Q: The target is a RING-type E3 ubiquitin transferase from Emiliania huxleyi: PELLEQLQCPLSLDFMKDPVMAASGQTYERAAIEKWLAMGKRTDPMSGQQLEHTDLVPNVLVRSL

The starting antibody Fv, with each chain numbered sequentially: VH: QVQLVQSGAEVKKPGSSVKVSCKASGGTIALHQISWVRQAPGQGLEWMGWINAFMGKTNYAQKFQGRVIITADESSNTAYMELNSLKSEDTAVYYCAKLGREPGSGGGNYAIGGNDIWGQGTMVTVSS VL: DIVLTQTPLSLPVSLGDQASISCRSSQSLLHSNGYNYLHWYLQKPGQSPKLLIYKASNRASGVPDRFSGSGSGTDFTLKISRVEAEDLGVYFCSQQYVRSSATFGAGTKLELK

Computed backbone of the complex, before any changes:
Amino acid sequence: PELLEQLQCPLSLDFMKDPVMAASGQTYERAAIEKWLAMGKRTDPMSGQQLEHTDLVPNVLVRSL
Amino acid sequence: QVQLVQSGAEVKKPGSSVKVSCKASGGTIALHQISWVRQAPGQGLEWMGWINAFMGKTNYAQKFQGRVIITADESSNTAYMELNSLKSEDTAVYYCAKLGREPGSGGGNYAIGGNDIWGQGTMVTVSS
Amino acid sequence: DIVLTQTPLSLPVSLGDQASISCRSSQSLLHSNGYNYLHWYLQKPGQSPKLLIYKASNRASGVPDRFSGSGSGTDFTLKISRVEAEDLGVYFCSQQYVRSSATFGAGTKLELK
């Protein structure tokens, strides 16, 4: 049950189909975090941490669940 | 910590509309799911709907569909609930509330399903 | 719509008593993720509701351990092991899965005998 909670995107509140990790180390649904970045935002939406870059890395572990 | 502060009490005539505001501090309102819940005098709690402004989604209770409009303004960090075609039965205290979250492993935050932060309530009285 | 039925509607107690409040749902609240999306709130006179228990059995931040929730599926219980004066008020159960609609029970008034 705890692992299933890891599958929810903090922004969309929905099951992640394409989980990606932001520079902050936080994992989001790709479409949701891409929308945030497309608005010109450069902070982590949940923590407020400044992002060092905007590259998004697939989270293979979360995706395999 | 997020706090929600609502606009002041209102007295309205039947047939008019009311727009109640819910201003957030300590967080960004557009990133949260904000529900509106009302309570008529001496009665229980009645869910009206919610908004998730960032995701562009709303959900309205069937009873209020067509009469309620829930919005959010990112620049003022404020959510709004507008109820149209007011009737005496709409006399109630109107609350805004934020969906709660808890940290999870892997750096995510998970919705808990319940509302953990509530505004102070706004009394709306509808009378002729 | 999911109907929540609370019993009793009024629960007179003495301070120090154990109190038990029931909430029964017209449909199972057990989600496929293994959690029951049933929550409990306390509303003290003149105040906003306060979340006590979420997902059937988890205490919200700052809630004393004398409060406990249990149950699964359609039948849920809130217990208070030793009622204190600050616990008096109306208790509501509520169902809501994250992005779903929500409903509330009619409330149970916990009051002094």
């Amino acid at each position: 049950p705890e692992l299933l909670e890891q599958l929810q995107c903090p922004l969309s509140l929905d099951f992640m189909k394409d989980p990606v990790m932001a520079a902050s180390g936080q994992t989001y649904e790709r479409a949701a975090i891409e929308k945030w970045l497309a608005m010109g935002k450069r902070t982590d939406p949940m923590s407020g941490q400044q992002l060092e870059h905007t590259d998004l890395v697939p989270n293979v572990l979360v995706r395999s669940l | 910590q997020v706090q929600l502060v609502q606009s002041g009490a209102e007295v309205k005539k039947p047939g008019s509309s009311v727009k109640v505001s819910c201003k957030a501090s300590g967080g960004t309102i557009a990133l949260h799911q904000i529900s509106w819940v009302r309570q008529a005098p001496g009665q229980g709690l009645e869910w009206m709907g919610w908004i998730n402004a960032f995701m562009g989604k709303t959900n309205y209770a069937q009873k209020f569909q067509g009469r309620v409009i829930i919005t959010a303004d990112e620049s003022s960090n404020t959510a709004y609930m507008e109820l149209n075609s007011l009737k005496s039965e709409d006399t109630a205290v109107y609350y805004c509330a934020k969906l709660g979250r808890e940290p999870g492993s892997g750096g995510g935050n998970y919705a808990i399903g319940g509302n953990d932060i509530w505004g102070q309530g706004t009394m709306v009285t509808v009378s002729s | 719509d999911i109907v929540l039925t609370q019993t009793p509607l009024s629960l007179p107690v003495s301070l120090g008593d154990q109190a038990s409040i029931s909430c029964r749902s017209s449909q199972s609240l057990l989600h496929s993720n293994g959690y029951n999306y049933l929550h409990w709130y306390l509303q003290k006179p003149g105040q906003s509701p306060k979340l006590l228990i979420y997902k059937a059995s988890n205490r919200a931040s700052g809630v004393p351990d004398r409060f406990s929730g249990s149950g699964s599926g359609t039948d849920f219980t809130l217990k208070i092991s030793r009622v204190e004066a600050e616990d008096l008020g109306v208790y509501f159960c509520s169902q809501q899965y994250v992005r779903s609609s929500a409903t509330f029970g009619a409330g149970t008034k916990l009051e002094l005998k």

A: Every structure and binding effect described here is computed, not measured.

Q: The first round puts glutamine in place of heavy Ala53 and leucine in place of heavy Phe54, in CDR-H2. Ala53 has no stable contact, while Phe54 lies against target Leu11, Lys35, Trp36 and Met39. What happens?

A: The pair ranks better and becomes the template. Leu54 trades target Met39 and a backbone hydrogen bond with Lys35 for contact with Ala32, while Gln53 makes no lasting contact. Leucine may fit this greasy patch more neatly, but neither mutation is tested alone.

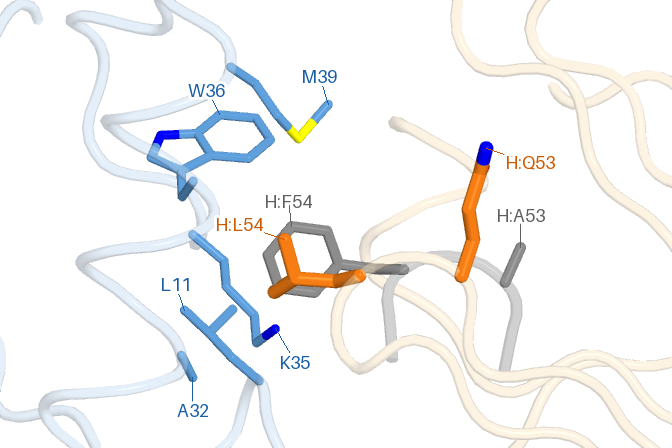
Heavy Leu54 and Gln53 near target Leu11, Lys35 and Trp36, with old side chains gray, new ones orange and the target blue. Throughout, dashed lines are the polar contacts of just the one model drawn; the text counts only contacts that most of the models share.

Q: What about phenylalanine in place of heavy Leu54, with proline in place of heavy Arg101? That CDR-H3 arginine hydrogen-bonds to target Pro10's backbone and touches Leu13 and Met46.

A: Predicted affinity decreases sharply. The pose shifts, and although Phe54 recovers its earlier contacts, Pro101 holds nothing. Proline, unable to donate a hydrogen bond, is the likelier cause.

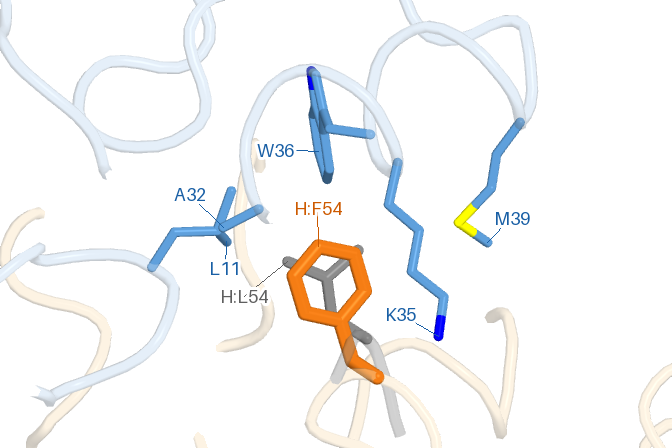
Phenylalanine in place of heavy Leu54, near target Lys35, Trp36 and Met39.

Q: And lysine in place of heavy Asn52, with serine in place of heavy Gly108 in CDR-H3? Asn52 grazes target Leu11, Ser12 and Leu13, and Gly108 grazes Thr27.

A: It ranks about the same, so the template stays. Lys52 hydrogen-bonds to target Ser12's backbone and Ser108 skims Glu5, but lost packing elsewhere may cancel any gain.

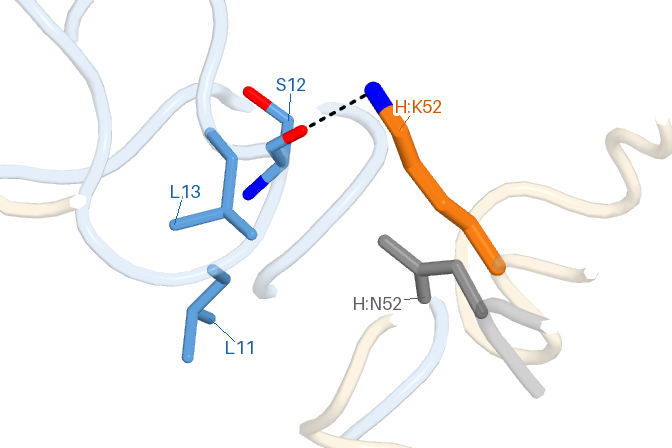
Lysine in place of heavy Asn52, beside target Leu11, Ser12 and Leu13.

Q: Suppose the only mutation is phenylalanine in place of that same heavy Gly108?

A: Predicted affinity is essentially unchanged, and the glycine stays. The ring reaches target Gln6, Met16, Thr27 and Val62, so there is room, but added contact brings no clear benefit.

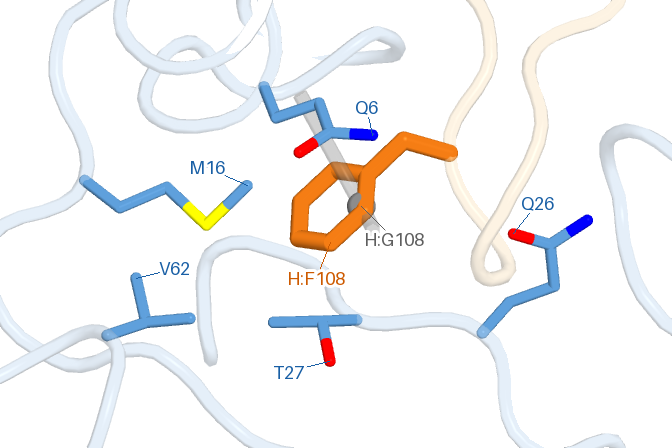
Phenylalanine in place of heavy Gly108, among target Gln6, Met16, Thr27 and Val62.

Q: Heavy Leu31, in CDR-H1, rests on target Trp36 and Pro45. How does phenylalanine fare in its place?

A: It ranks far worse, and the complex has no reliable predicted arrangement. The rigid ring may be too bulky for this spot.

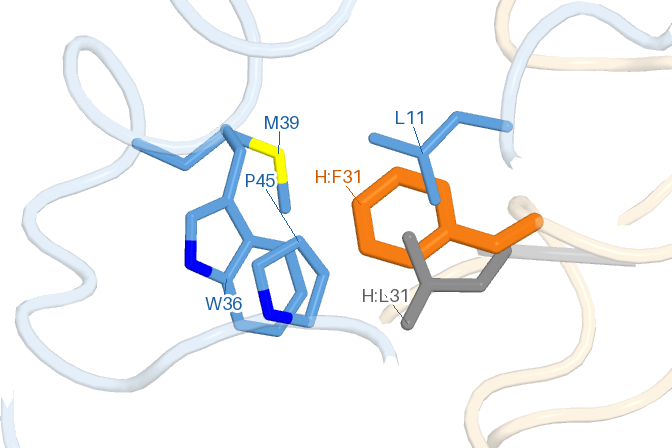
Phenylalanine in place of heavy Leu31, with target Trp36 and Pro45.

Q: Next come phenylalanine in place of heavy Leu99 in CDR-H3 and alanine in place of light Tyr37 in CDR-L1. The old residues only brush target Leu13 and Gln8, respectively.

A: This is expected to reduce affinity. Neither newcomer holds the target, light Val98 leaves target Leu13, and light Arg99 loses its salt bridge to target Asp14. The original residues may support neighboring loops.

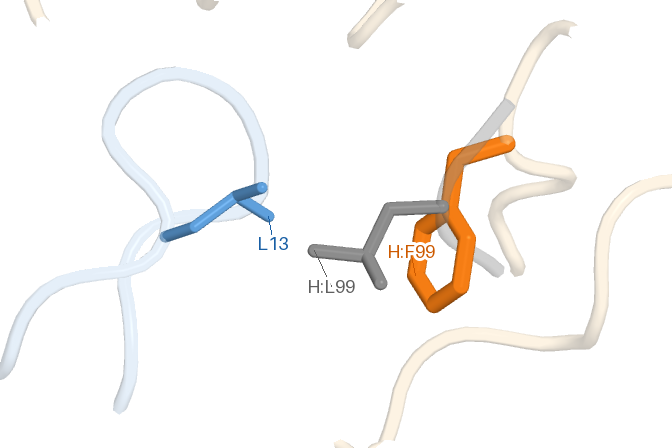
Phenylalanine in place of heavy Leu99, with target Leu13.

Q: What of glycine in place of heavy Leu31, tyrosine in place of heavy Arg101 and lysine in place of heavy Tyr110? Tyr110, in CDR-H3, currently shares target Pro10 and Met46 with Arg101.

A: The prediction comes out about level, leaving the template as is. Gly31 keeps only faint contact, Tyr101 preserves the hydrogen bond to target Pro10, and Lys110 bonds to the backbone of target Glu5, Gln6 and Gln8. Gains may offset losses, and arginine itself seems dispensable.

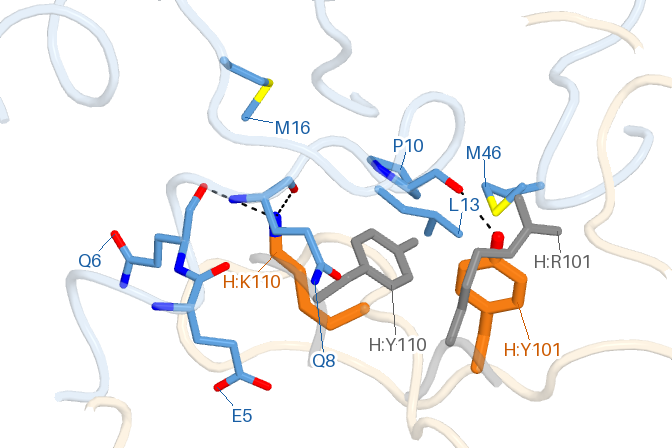
Heavy Lys110 and Tyr101 with target Glu5, Gln6, Gln8, Pro10 and Met46.

Q: And glycine in place of both heavy Tyr110 and heavy Asn109, which skims target Gln6, Leu7 and Gln8?

A: That comes out behind in the prediction. Gly109 makes backbone hydrogen bonds with target Glu5 and Gln8, but the tyrosine's packing disappears. Lost surface and a floppier loop probably outweigh those bonds.

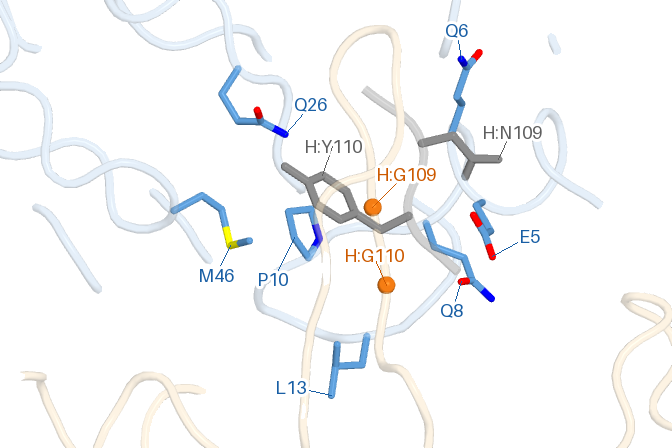
Glycines in place of heavy Asn109 and Tyr110, near target Glu5, Gln8 and Pro10.

Q: Now take isoleucine in place of heavy Leu31, phenylalanine in place of heavy Gly108 and serine in place of heavy Asn109. Of these, only Leu31 has firm contacts, with target Trp36 and Pro45.

A: Predicted affinity increases, and all three enter the template. Ile31 keeps those partners and adds target Leu11, Phe108 covers Gln6, Thr27 and Val62, and Ser109 makes only light contact. Phe108 alone was neutral, so the gain may come from isoleucine's branched shape, the serine or the combination.

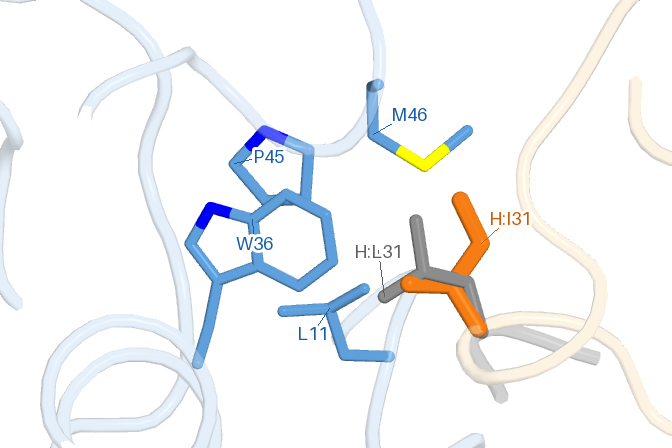
Isoleucine in place of heavy Leu31, beside target Leu11, Trp36 and Pro45.

Q: How about asparagine in place of heavy Leu54, phenylalanine in place of heavy Tyr110 and lysine in place of light Arg99? Leu54 covers target Leu11, Lys35 and Trp36, Tyr110 now touches Glu5, and Arg99, in CDR-L3, pairs with Asp14.

A: The design ranks far worse, with no dependable binding pose. A polar amide on a hydrophobic patch is a plausible cause, though the other mutations could contribute.

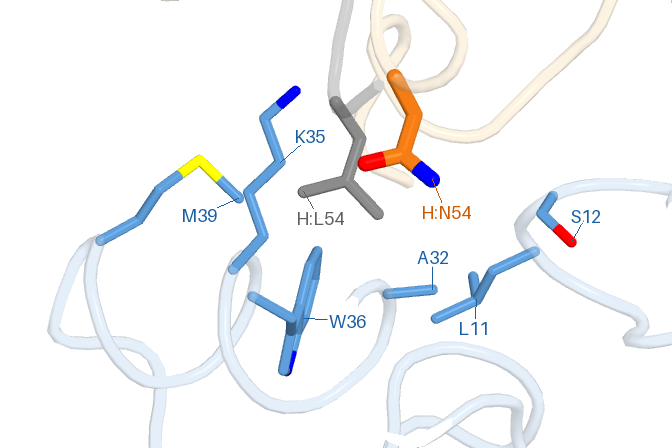
Asparagine in place of heavy Leu54, with target Leu11, Lys35 and Trp36.

Q: And isoleucine in place of that heavy Leu54, with leucine in place of heavy Phe108, which lies on target Gln6, Thr27 and Val62?

A: Predicted affinity decreases. Ile54 swaps target Lys35 for Ala32, Leu108 makes only glancing contacts, and heavy Asn52 loses a hydrogen bond to target Leu11's backbone. Since even glycine matched phenylalanine at heavy 108 earlier, isoleucine's shape may be the problem.

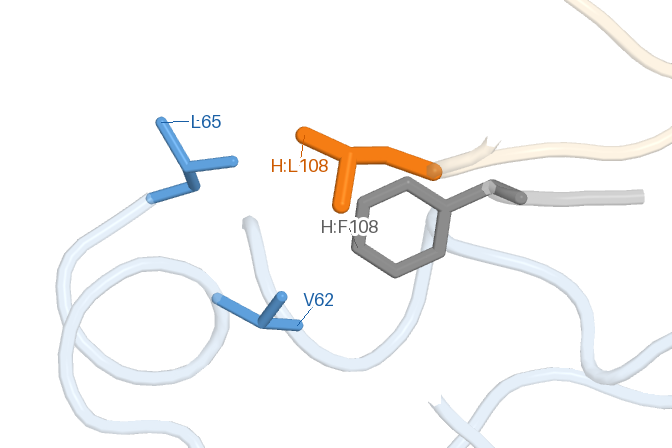
Leucine in place of heavy Phe108 near target Val62 and Leu65, with the old binder laid onto the new pose.

Q: Light Val98, in CDR-L3, sits against target Leu13. What does proline do in its place?

A: It is expected to enhance affinity and joins the template. Pro98 keeps the same partner, and heavy Tyr110 gains contact with target Gln6. Proline may stiffen the loop in a useful shape.

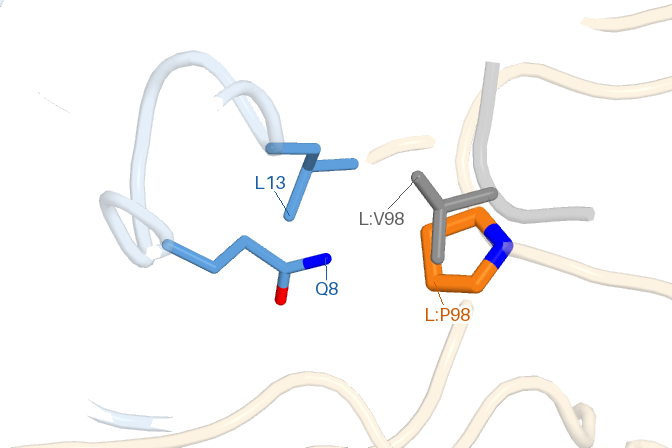
Proline in place of light Val98, near target Gln8 and Leu13.

Q: What about serine in place of heavy Gly106 in CDR-H3, with glutamine in place of light Tyr35 in CDR-L1? The glycine brushes target Gly25, and the tyrosine touches Pro1 and Glu5.

A: They come out ahead in the prediction and are kept. Gln35 retains target Glu5, and Ser106 has no stable contact. Heavy Ser105 gains hydrogen bonds to target Gln6, so the benefit may be indirect, even though heavy Glu102 now approaches the like-charged target Glu5.

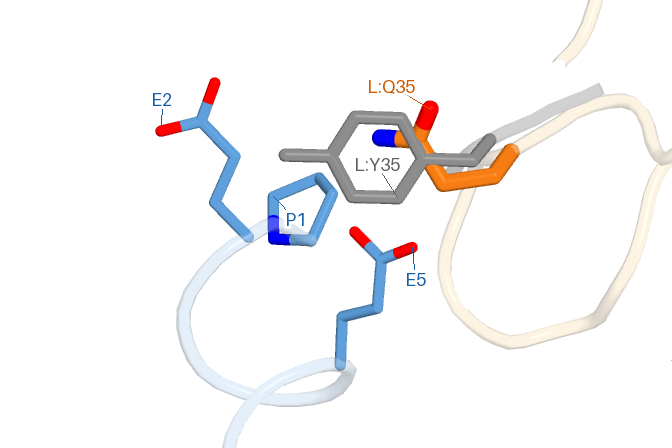
Glutamine in place of light Tyr35, near target Pro1, Glu2 and Glu5.

Q: Then arginine in place of heavy Ile31, which touches target Leu11, Trp36 and Pro45, and leucine in place of light Pro98, on target Leu13?

A: Predicted affinity decreases steeply. Arg31 hydrogen-bonds to target Pro45's backbone but loses Leu11, Leu98 moves to target Gln8 and Phe15, and heavy Ser105's bonds vanish. Charge in a greasy site or the loss of proline's rigidity could be responsible.

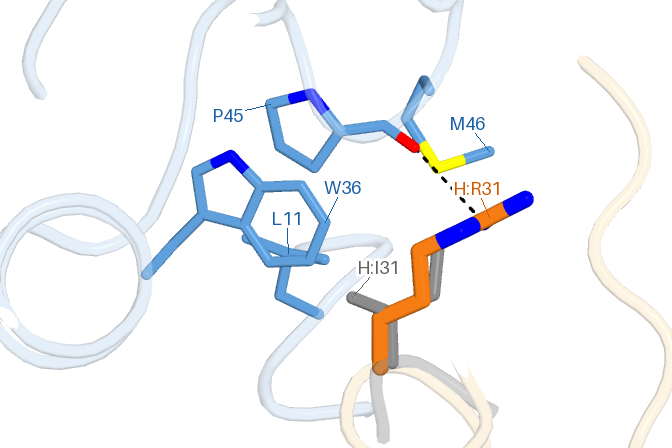
Arginine in place of heavy Ile31, near target Leu11, Trp36 and Pro45.

Q: And phenylalanine in place of heavy Tyr110, with proline in place of heavy Ala111? Tyr110 now lies along target Glu5, Gln6 and Gln8, and Ala111's backbone hydrogen-bonds to Gln8.

A: It ranks about the same and is not adopted. Phe110 touches target Leu7 and Gln8, and Pro111 touches Gln8 and Leu13. New packing may compensate for lost hydrogen bonds.

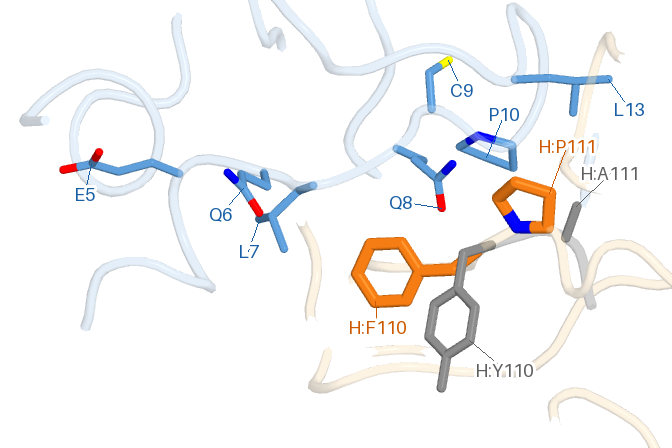
Heavy Phe110 and Pro111 near target Leu7, Gln8 and Leu13.

Q: Which design is best overall?

A: The template from round thirteen, which ranks far better than the start and has a confidently predicted interface. It carries heavy Ile31, Gln53, Leu54, Ser106, Phe108 and Ser109, plus light Gln35 and Pro98: VH: QVQLVQSGAEVKKPGSSVKVSCKASGGTIAIHQISWVRQAPGQGLEWMGWINQLMGKTNYAQKFQGRVIITADESSNTAYMELNSLKSEDTAVYYCAKLGREPGSSGFSYAIGGNDIWGQGTMVTVSS VL: DIVLTQTPLSLPVSLGDQASISCRSSQSLLHSNGQNYLHWYLQKPGQSPKLLIYKASNRASGVPDRFSGSGSGTDFTLKISRVEAEDLGVYFCSQQYPRSSATFGAGTKLELK

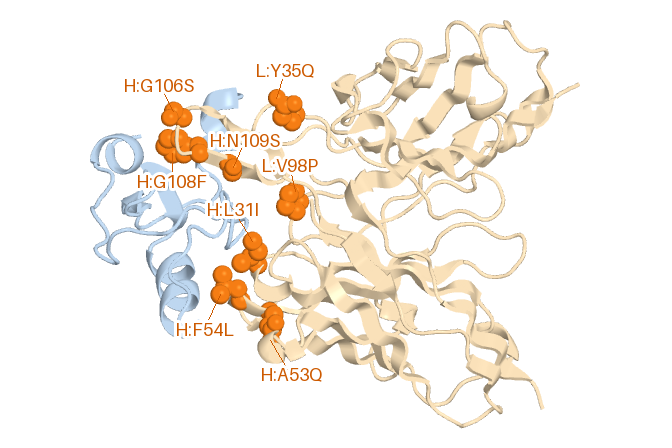
The final complex, target pale blue and binder pale orange, with side chains that differ from the start as orange spheres.

Q: What does this target want from a binder?

A: The predictions favor medium-sized aliphatic side chains on the patch around target Leu11 and Trp36: isoleucine at heavy 31 and leucine at heavy 54. At heavy 101, they favor a hydrogen-bond donor that also packs, such as arginine or tyrosine, facing target Pro10. Heavy 110 accepts several large side chains, while heavy 108 is permissive.

On the light chain, the favored arrangement has Pro98 against target Leu13, with Arg99 and Lys55 pairing with target Asp14 and Glu5, respectively, though neither salt bridge is tested alone.

The clearest thing to avoid is phenylalanine at heavy 31. On evidence from combined mutations, the predictions also disfavor arginine there, asparagine or isoleucine at heavy 54, proline at heavy 101, glycines at heavy 109 and 110, and disturbing heavy Leu99 and light Tyr37 together.